A nanobody against bacterial TnpV

The target is the bacterial protein TnpV, or possibly one domain of it: MNTQTTTATDIAYKAVGDYLLPMIGLPESSGPIGHFGRLRKAFLKEHRPLTFQTMLLNGTLDAHLTDLNRQATERKETLIRQMAAKEGISEELKAADPMAWVQRMNNLRAYAEEIILKELVYD

The starting binder is a 115-residue nanobody: QVQLQESGGGLVQAGGSLRLSCAASGSVDGNNRITWYRQAPGKQREWVATMPPDGFLFYASSVEGRFTLSRDNAKNTVYLQMNSLKPEDTAVYYCNLKPENTKYWGQGTQVTVSS

Modelled complex:
């Protein structure tokens, strides 16, 4: 839910009960919980129950999950691009042998997924 | 137990260079993931670069091409070479040893880039 409001002063505000709180410099916490957010939620429930309960009670869980999904997705895309460049997986390969290109790209995606899960999701 | 100490920060003019060090006490071999983060005042901590155990080196898009990771195993030290520094690189820089202990964030090292 986007509770952010914009005023004539160009400062975004968030409604909290009867009050408006300024959100100066804060990014929007909107976005999908997504693939990584769902995995993170399950991990917290199973393996970090005190952390999970704290985030539920103080109302920060959804923001955490959506922000984590955004970060994980962006970092995974960065890792894939950098690995493909370093491994020489190019448009020339795609044109010459599209099935080999697909196979090699899928291997990179699986490796990147493993790194992101270990670093951000299953922390 | 491993302790991490960051050093090498300072004040530098835009376009300049600094080399940060992340020195580890104890045995830190190539089996550990070393990740650099930074945090500017009033902002969330931002990922900078990662050295996984398998030797691939990854960089955030904002620093790619300007920052370079390296390692000196004899000194148990990872370096972050920062070139072409910009005012937006101003932050406290932290290294982290993952997955062994994410609670061990050192005090960090301040990098200030003047325009």
């Amino acid at each position: 839910m986007n509770t952010q409001t914009t005023t004539a002063t160009d400062i975004a505000y968030k409604a909290v009960g009867d009050y408006l709180l300024p959100m100066i410099g804060l990014p929007e916490s909107s976005g999908p919980i997504g693939h990584f957010g769902r995995l993170r939620k399950a991990f917290l429930k199973e393996h970090r129950p005190l952390t999970f309960q704290t985030m539920l009670l103080n109302g920060t869980l959804d923001a955490h999950l959506t922000d984590l999904n955004r970060q994980a997705t962006e970092r995974k895309e960065t890792l894939i691009r950098q690995m493909a460049a370093k491994e020489g997986i190019s448009e020339e390969l795609k044109a010459a042998d599209p099935m080999a290109w697909v196979q090699r790209m899928n291997n990179l995606r699986a490796y990147a997924e493993e790194i992101i899960l270990k670093e951000l999701v299953y922390d | 137990q491993v302790q991490l100490q960051e050093s090498g920060g300072g004040l530098v003019q835009a376009g300049g260079s600094l080399r940060l060090s992340c020195a580890a006490s104890g045995s830190v071999d190539g089996n550990n993931r070393i990740t650099w983060y930074r945090q500017a005042p009033g902002k969330q901590r931002e990922w900078v670069a990662t050295m996984p155990p398998d030797g691939f080196l990854f960089y955030a898009s904002s620093v790619e091409g300007r920052f370079t990771l390296s390692r000196d195993n004899a000194k148990n030290t990872v370096y972050l070479q920062m070139n072409s520094l910009k005012p937006e690189d101003t932050a406290v820089y932290y290294c982290n040893l993952k997955p062994e202990n994410t609670k061990y964030w050192g005090q960090g090292t301040q990098v200030t880039v003047s325009s």

Numbering runs sequentially along each chain, without an antibody scheme. The site is mostly helical, with nonpolar and aromatic target residues (L79, M83, Y111, I115) alongside polar and charged ones (R75, T78, R81, Q82, K86, K118, E119), and D123 in the terminal loop. Nothing here was measured: structures and effects on binding alike are computed.

The first trial is F58N, in the binder's CDR2, where the phenylalanine rests against target L79, M83 and I115. The variant is predicted to bind far worse than the starting design. No reliable pose emerges, perhaps because a small amide cannot cover that greasy surface.

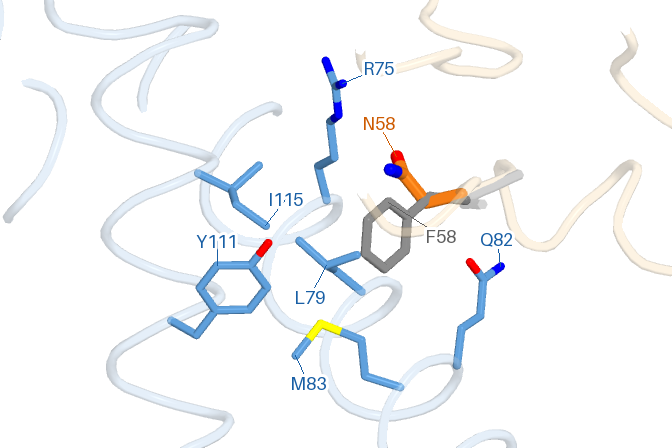
F58N near target L79, M83 and I115, with the old side chain gray, the new one orange and target residues blue. Each close-up shows one of several predicted models, with close polar atoms joined by dashes; only those that persist from model to model count as bonds in the text.

Next comes R33N+F58V+Y59Q. In CDR1, R33 lies against target E119, while in CDR2, F58 covers the nonpolar patch and Y59 makes a backbone hydrogen bond to target Q82. Together, these substitutions greatly impair predicted binding. Q59 keeps the bond, but N33 only grazes the target and V58 retains L79 and M83 without I115. Thinner packing is plausible, though no single substitution can be blamed.

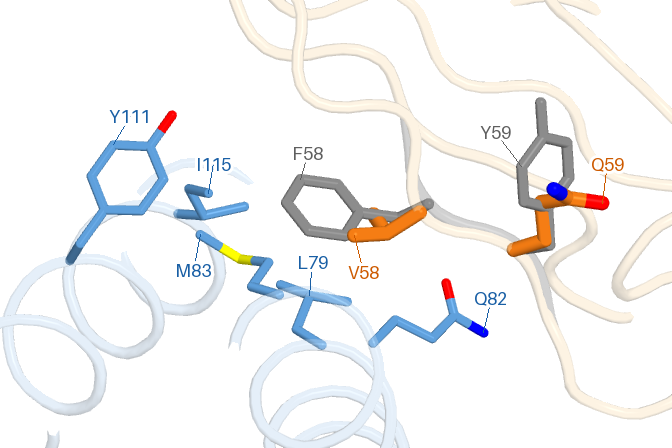
F58V and Y59Q beside target L79, Q82, M83 and I115.

R33K+L57F+F58D again replaces R33 and F58, along with CDR2's L57, which only brushes target Q82. Predicted binding is much reduced, and the complex cannot be modelled with confidence. A carboxylate against nonpolar side chains would be costly, but its effect is not isolated.

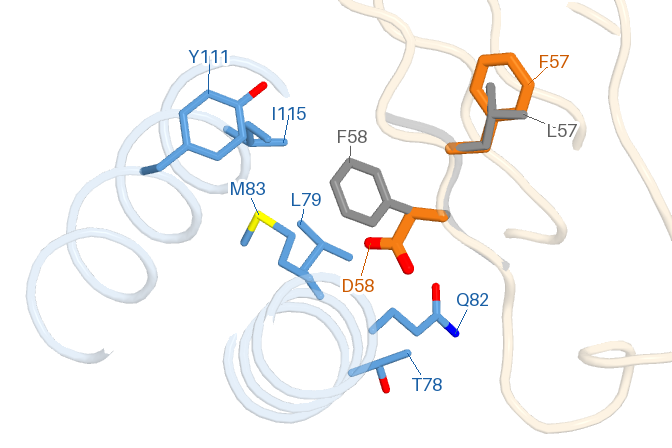
F58D and L57F laid onto the earlier pose, near target L79, Q82, M83 and I115.

P52L changes a CDR2 proline that hardly reaches target Y111. The predicted effect is stronger binding. L52 packs against Y111 and I115, while binder F58 gives up I115 and gains R75 and Q82. The longer side chain probably fills space that proline left open. P52L is carried forward.

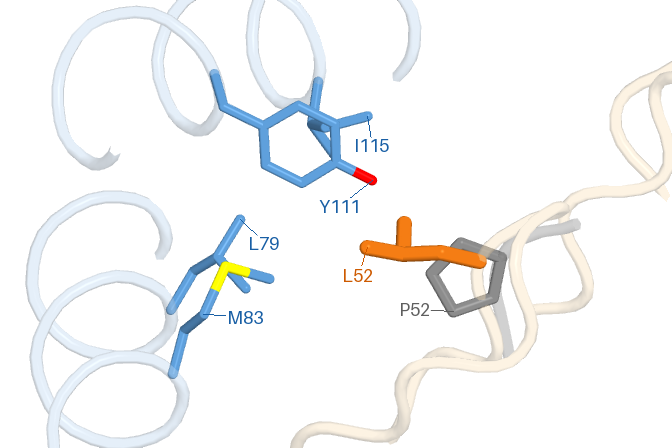
P52L with target L79, M83, Y111 and I115.

D54N takes the charge off a CDR2 residue that hydrogen-bonds to target Y111. Relative to the best design so far, modelled binding is essentially unchanged, so D54 stays. N54 makes only a glancing contact, suggesting that the bond contributes little.

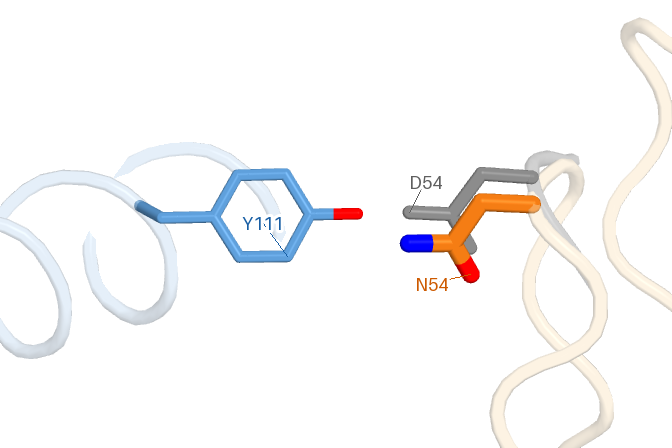
D54N beside target Y111.

K98R alters a CDR3 lysine that forms a salt bridge with target D123. It confers no clear change in predicted binding and is not kept. Arginine preserves the bridge and hydrogen-bonds to the backbone of target K118 and E119, so either long, positive side chain seems to serve.

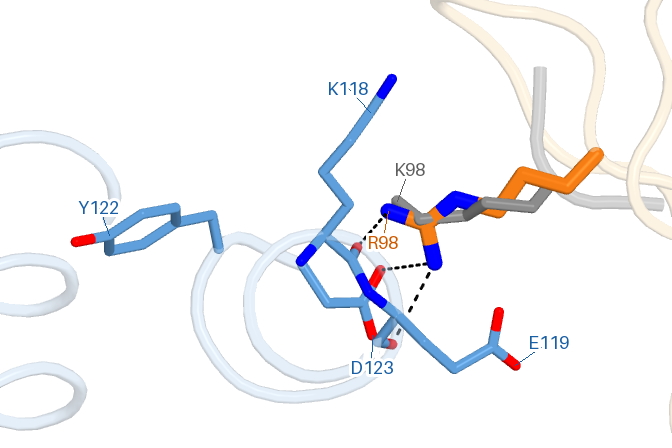
K98R with target K118, E119 and D123.

F58H replaces the ring that now lies against target R75, L79 and Q82. In the model, this variant is a far worse binder than the best design so far. H58 holds only L79, and binder R33 loses its packing on E119. Histidine's ring is apparently too small or too polar for this surface.

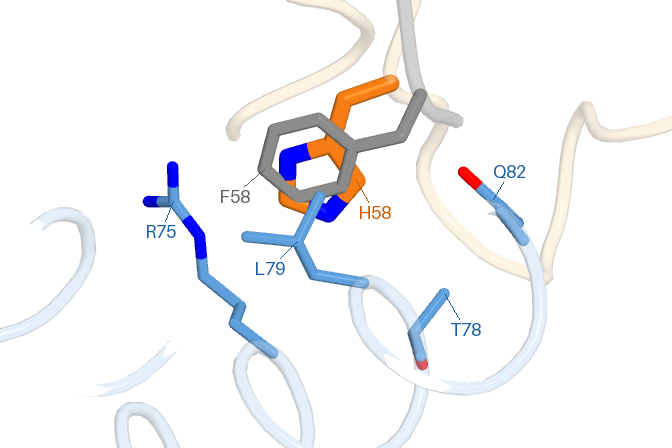
F58H with target R75, T78, L79 and Q82.

F58Y adds a hydroxyl to that same ring over target R75, L79 and Q82. It has little effect on predicted binding, and F58 stays. Y58 packs on R75 and L79 and hydrogen-bonds to R75 and E119, but binder Y37 loses its bond to E119 and L52 its packing on Y111. The six-membered ring seems to be what counts, with the other gains and losses perhaps cancelling.

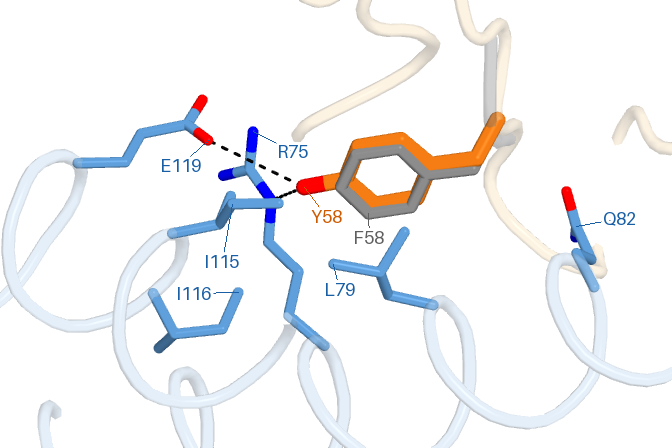
F58Y with target R75, L79, Q82 and E119.

N101G removes a CDR3 side chain that just grazes target R48. Computed binding is about the same, and the substitution is left behind. G101 has no lasting contact, although binder K98 gains a hydrogen bond to the E119 backbone. The asparagine appears dispensable.

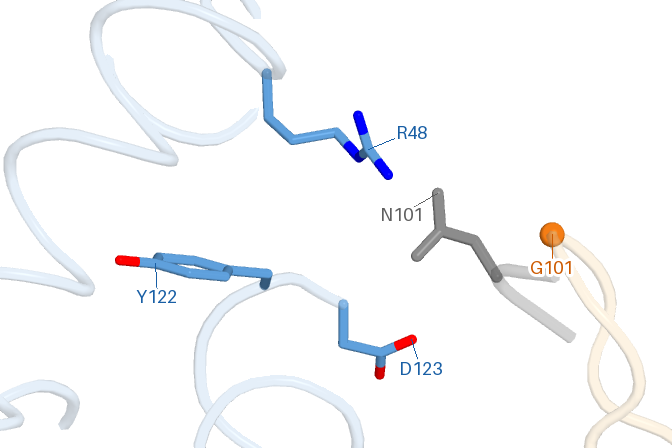
N101G near target R48, Y122 and D123.

R33G+Y59Q+N101Y changes the arginine that packs and forms a salt bridge with target E119, the tyrosine whose backbone bonds to Q82, and the asparagine near R48. Binding is expected to become much weaker. The nanobody adopts a different pose in which none of the new residues holds a steady contact, so their separate effects cannot be read.

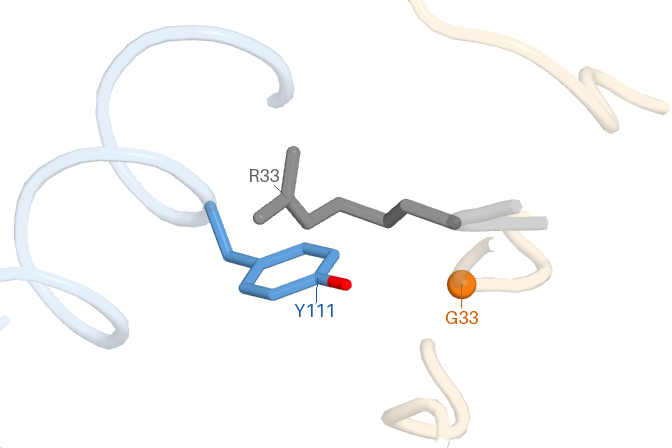
R33G with the old binder laid onto the new pose, near target Y111.

F56L replaces a CDR2 ring that spans target L79, Q82, M83 and K86. Against the best design so far, predicted binding deteriorates sharply. L56 keeps only M83, and binder F58 loses Q82. Leucine is nonpolar too, so what is missing is probably the ring's breadth.

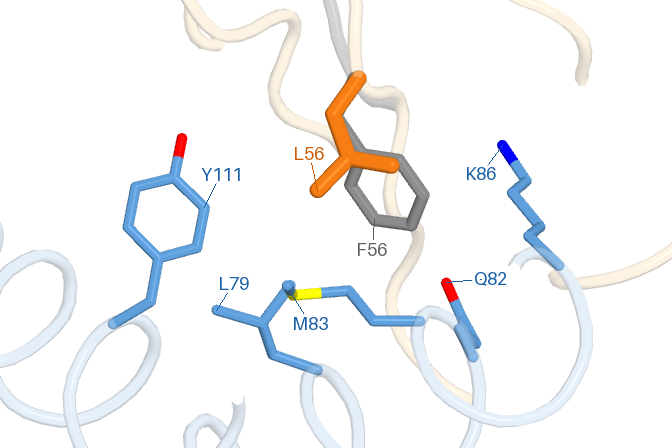
F56L with target L79, Q82, M83 and K86.

F56V puts a shorter, branched side chain in place of that ring on target L79, Q82, M83 and K86. It confers greatly diminished binding in the model. Again only M83 is retained and F58 loses Q82, which suggests that the two phenylalanines support each other.

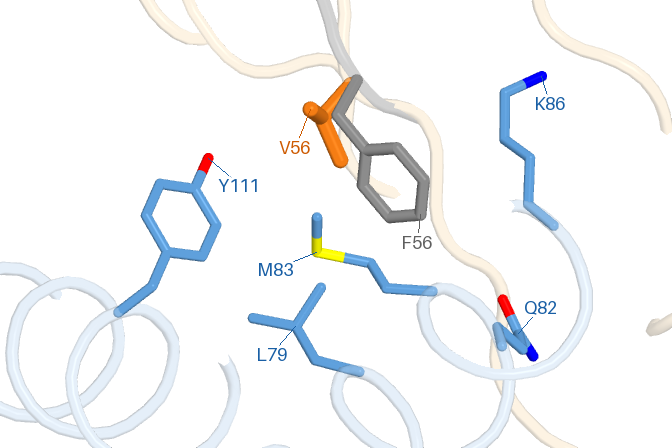
F56V with target L79, Q82, M83 and K86.

L52K exchanges the leucine packed against target Y111 and I115 for a charged side chain. The variant is predicted to be a much poorer binder. No dependable pose is found, and the likely problem is the cost of burying a charge in a nonpolar spot.

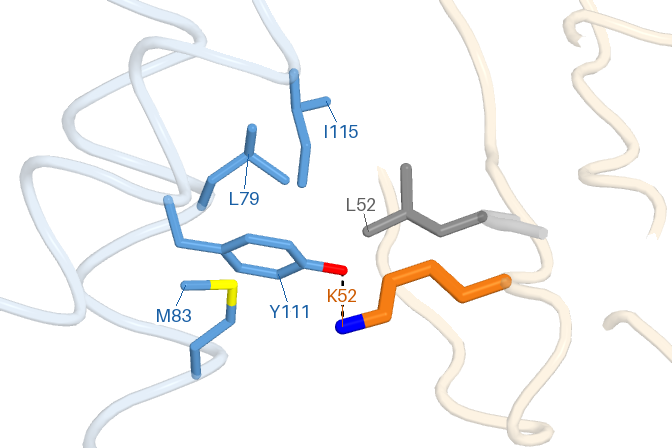
L52K near target L79, M83, Y111 and I115.

R33T+L57A+P99K replaces the arginine paired with target E119, the leucine brushing Q82, and a CDR3 proline with no stable contact. Introduced together, they improve predicted binding. T33 hydrogen-bonds to E119 and packs against it, A57 still only brushes Q82, and K99 makes no lasting contact. Meanwhile, binder T35 and Y37 lose their hydrogen bonds to E119, and D54 its bond to Y111. The contacts do not readily explain the gain, and the credit cannot be divided. All three join P52L in the best design so far.

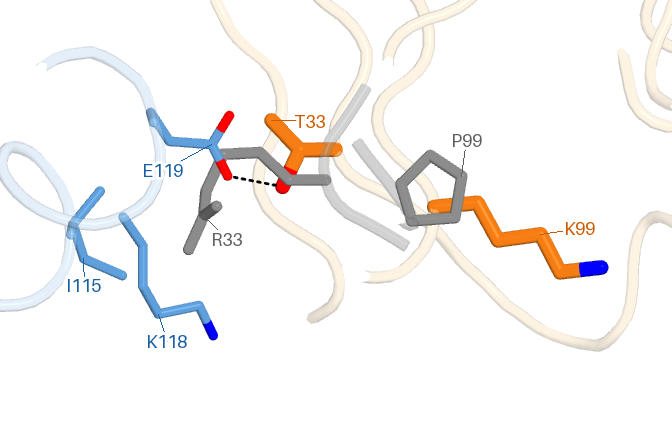
R33T and P99K with target I115, K118 and E119.

In T35D+D54W+F58N, CDR1's T35 starts in light contact with target R75, D54 just reaches Y111, and F58 covers R75, T78, L79 and Q82. Predicted binding falls steeply. Yet D35 forms a salt bridge with R75, W54 packs on Y111 and I115, and N58 hydrogen-bonds to T78 and Q82 while touching L79. Framework W47 loses T78. Since F58N alone was very damaging earlier, these new contacts probably cannot make up for the missing ring.

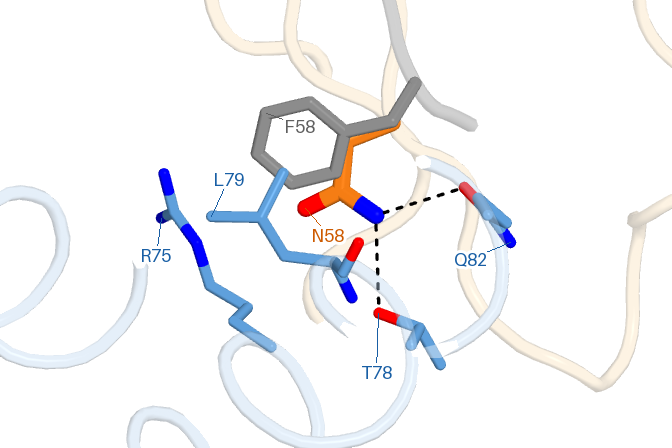
F58N with target R75, T78, L79 and Q82.

K98Q neutralizes the lysine that, in this design, hydrogen-bonds to the backbone of target K118. The computed effect is much weaker binding. Q98 makes no steady contact, binder T33 lets go of E119, and CDR3's K103 loses its salt bridge to D123. Since arginine was tolerated earlier, a long, positive side chain may be what holds this acidic end of the site in place.

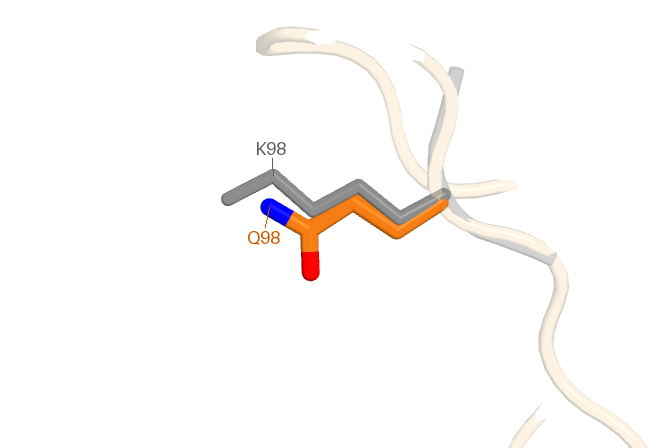
K98Q, with the old binder laid onto the new pose and no target residue close enough to draw.

L52F+F56L+Y59G changes three CDR2 residues: L52 on target Y111, F56 across L79, Q82, M83 and K86, and Y59 with its backbone bond to Q82. Relative to the best design so far, modelled binding deteriorates badly. F52 packs on I115 instead, L56 keeps only M83, and G59 preserves the bond. In the framework, Y37 loses its hydrogen bond to R75 and W47 its packing on T78. F56L was very harmful alone and could account for this, leaving the other two unjudged.

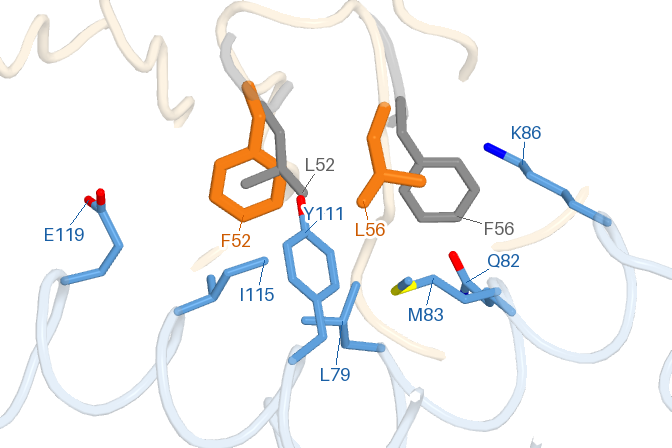
F56L and L52F with target L79, Q82, M83, K86, Y111 and I115.

The best design overall carries R33T+P52L+L57A+P99K. It has a confidently modelled interface and is predicted to bind far better than the start: QVQLQESGGGLVQAGGSLRLSCAASGSVDGNNTITWYRQAPGKQREWVATMLPDGFAFYASSVEGRFTLSRDNAKNTVYLQMNSLKPEDTAVYYCNLKKENTKYWGQGTQVTVSS

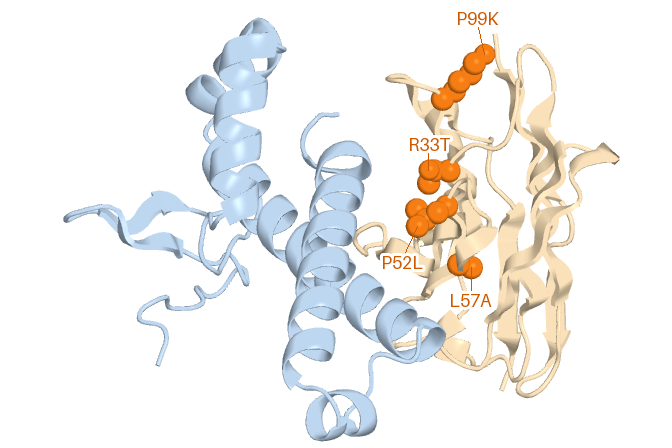
The final complex, with the target pale blue, the binder pale orange and the side chains that differ from the start as orange spheres.

The predictions favor a nonpolar CDR2 laid across the target's helices. Binder position 56 wants a broad ring over L79, Q82, M83 and K86, position 58 wants phenylalanine or tyrosine over R75 and L79, and position 52 does well with leucine against Y111. Around this core, binder W47 packs on R75 and T78, Y37 bonds to R75, the Y59 backbone bonds to Q82, and framework E64 engages R81 and Q82, though the value of these contacts is not tested separately.

At the acidic end, the models favor lysine or arginine at binder position 98, with T33 on target E119 and K103 paired with D123. Positions 54 and 101 look more forgiving. The things to avoid are smaller side chains at 56 or 58, lysine at 52 and loss of the charge at 98. Extra polar contacts, in these predictions, are no substitute for the aromatic packing.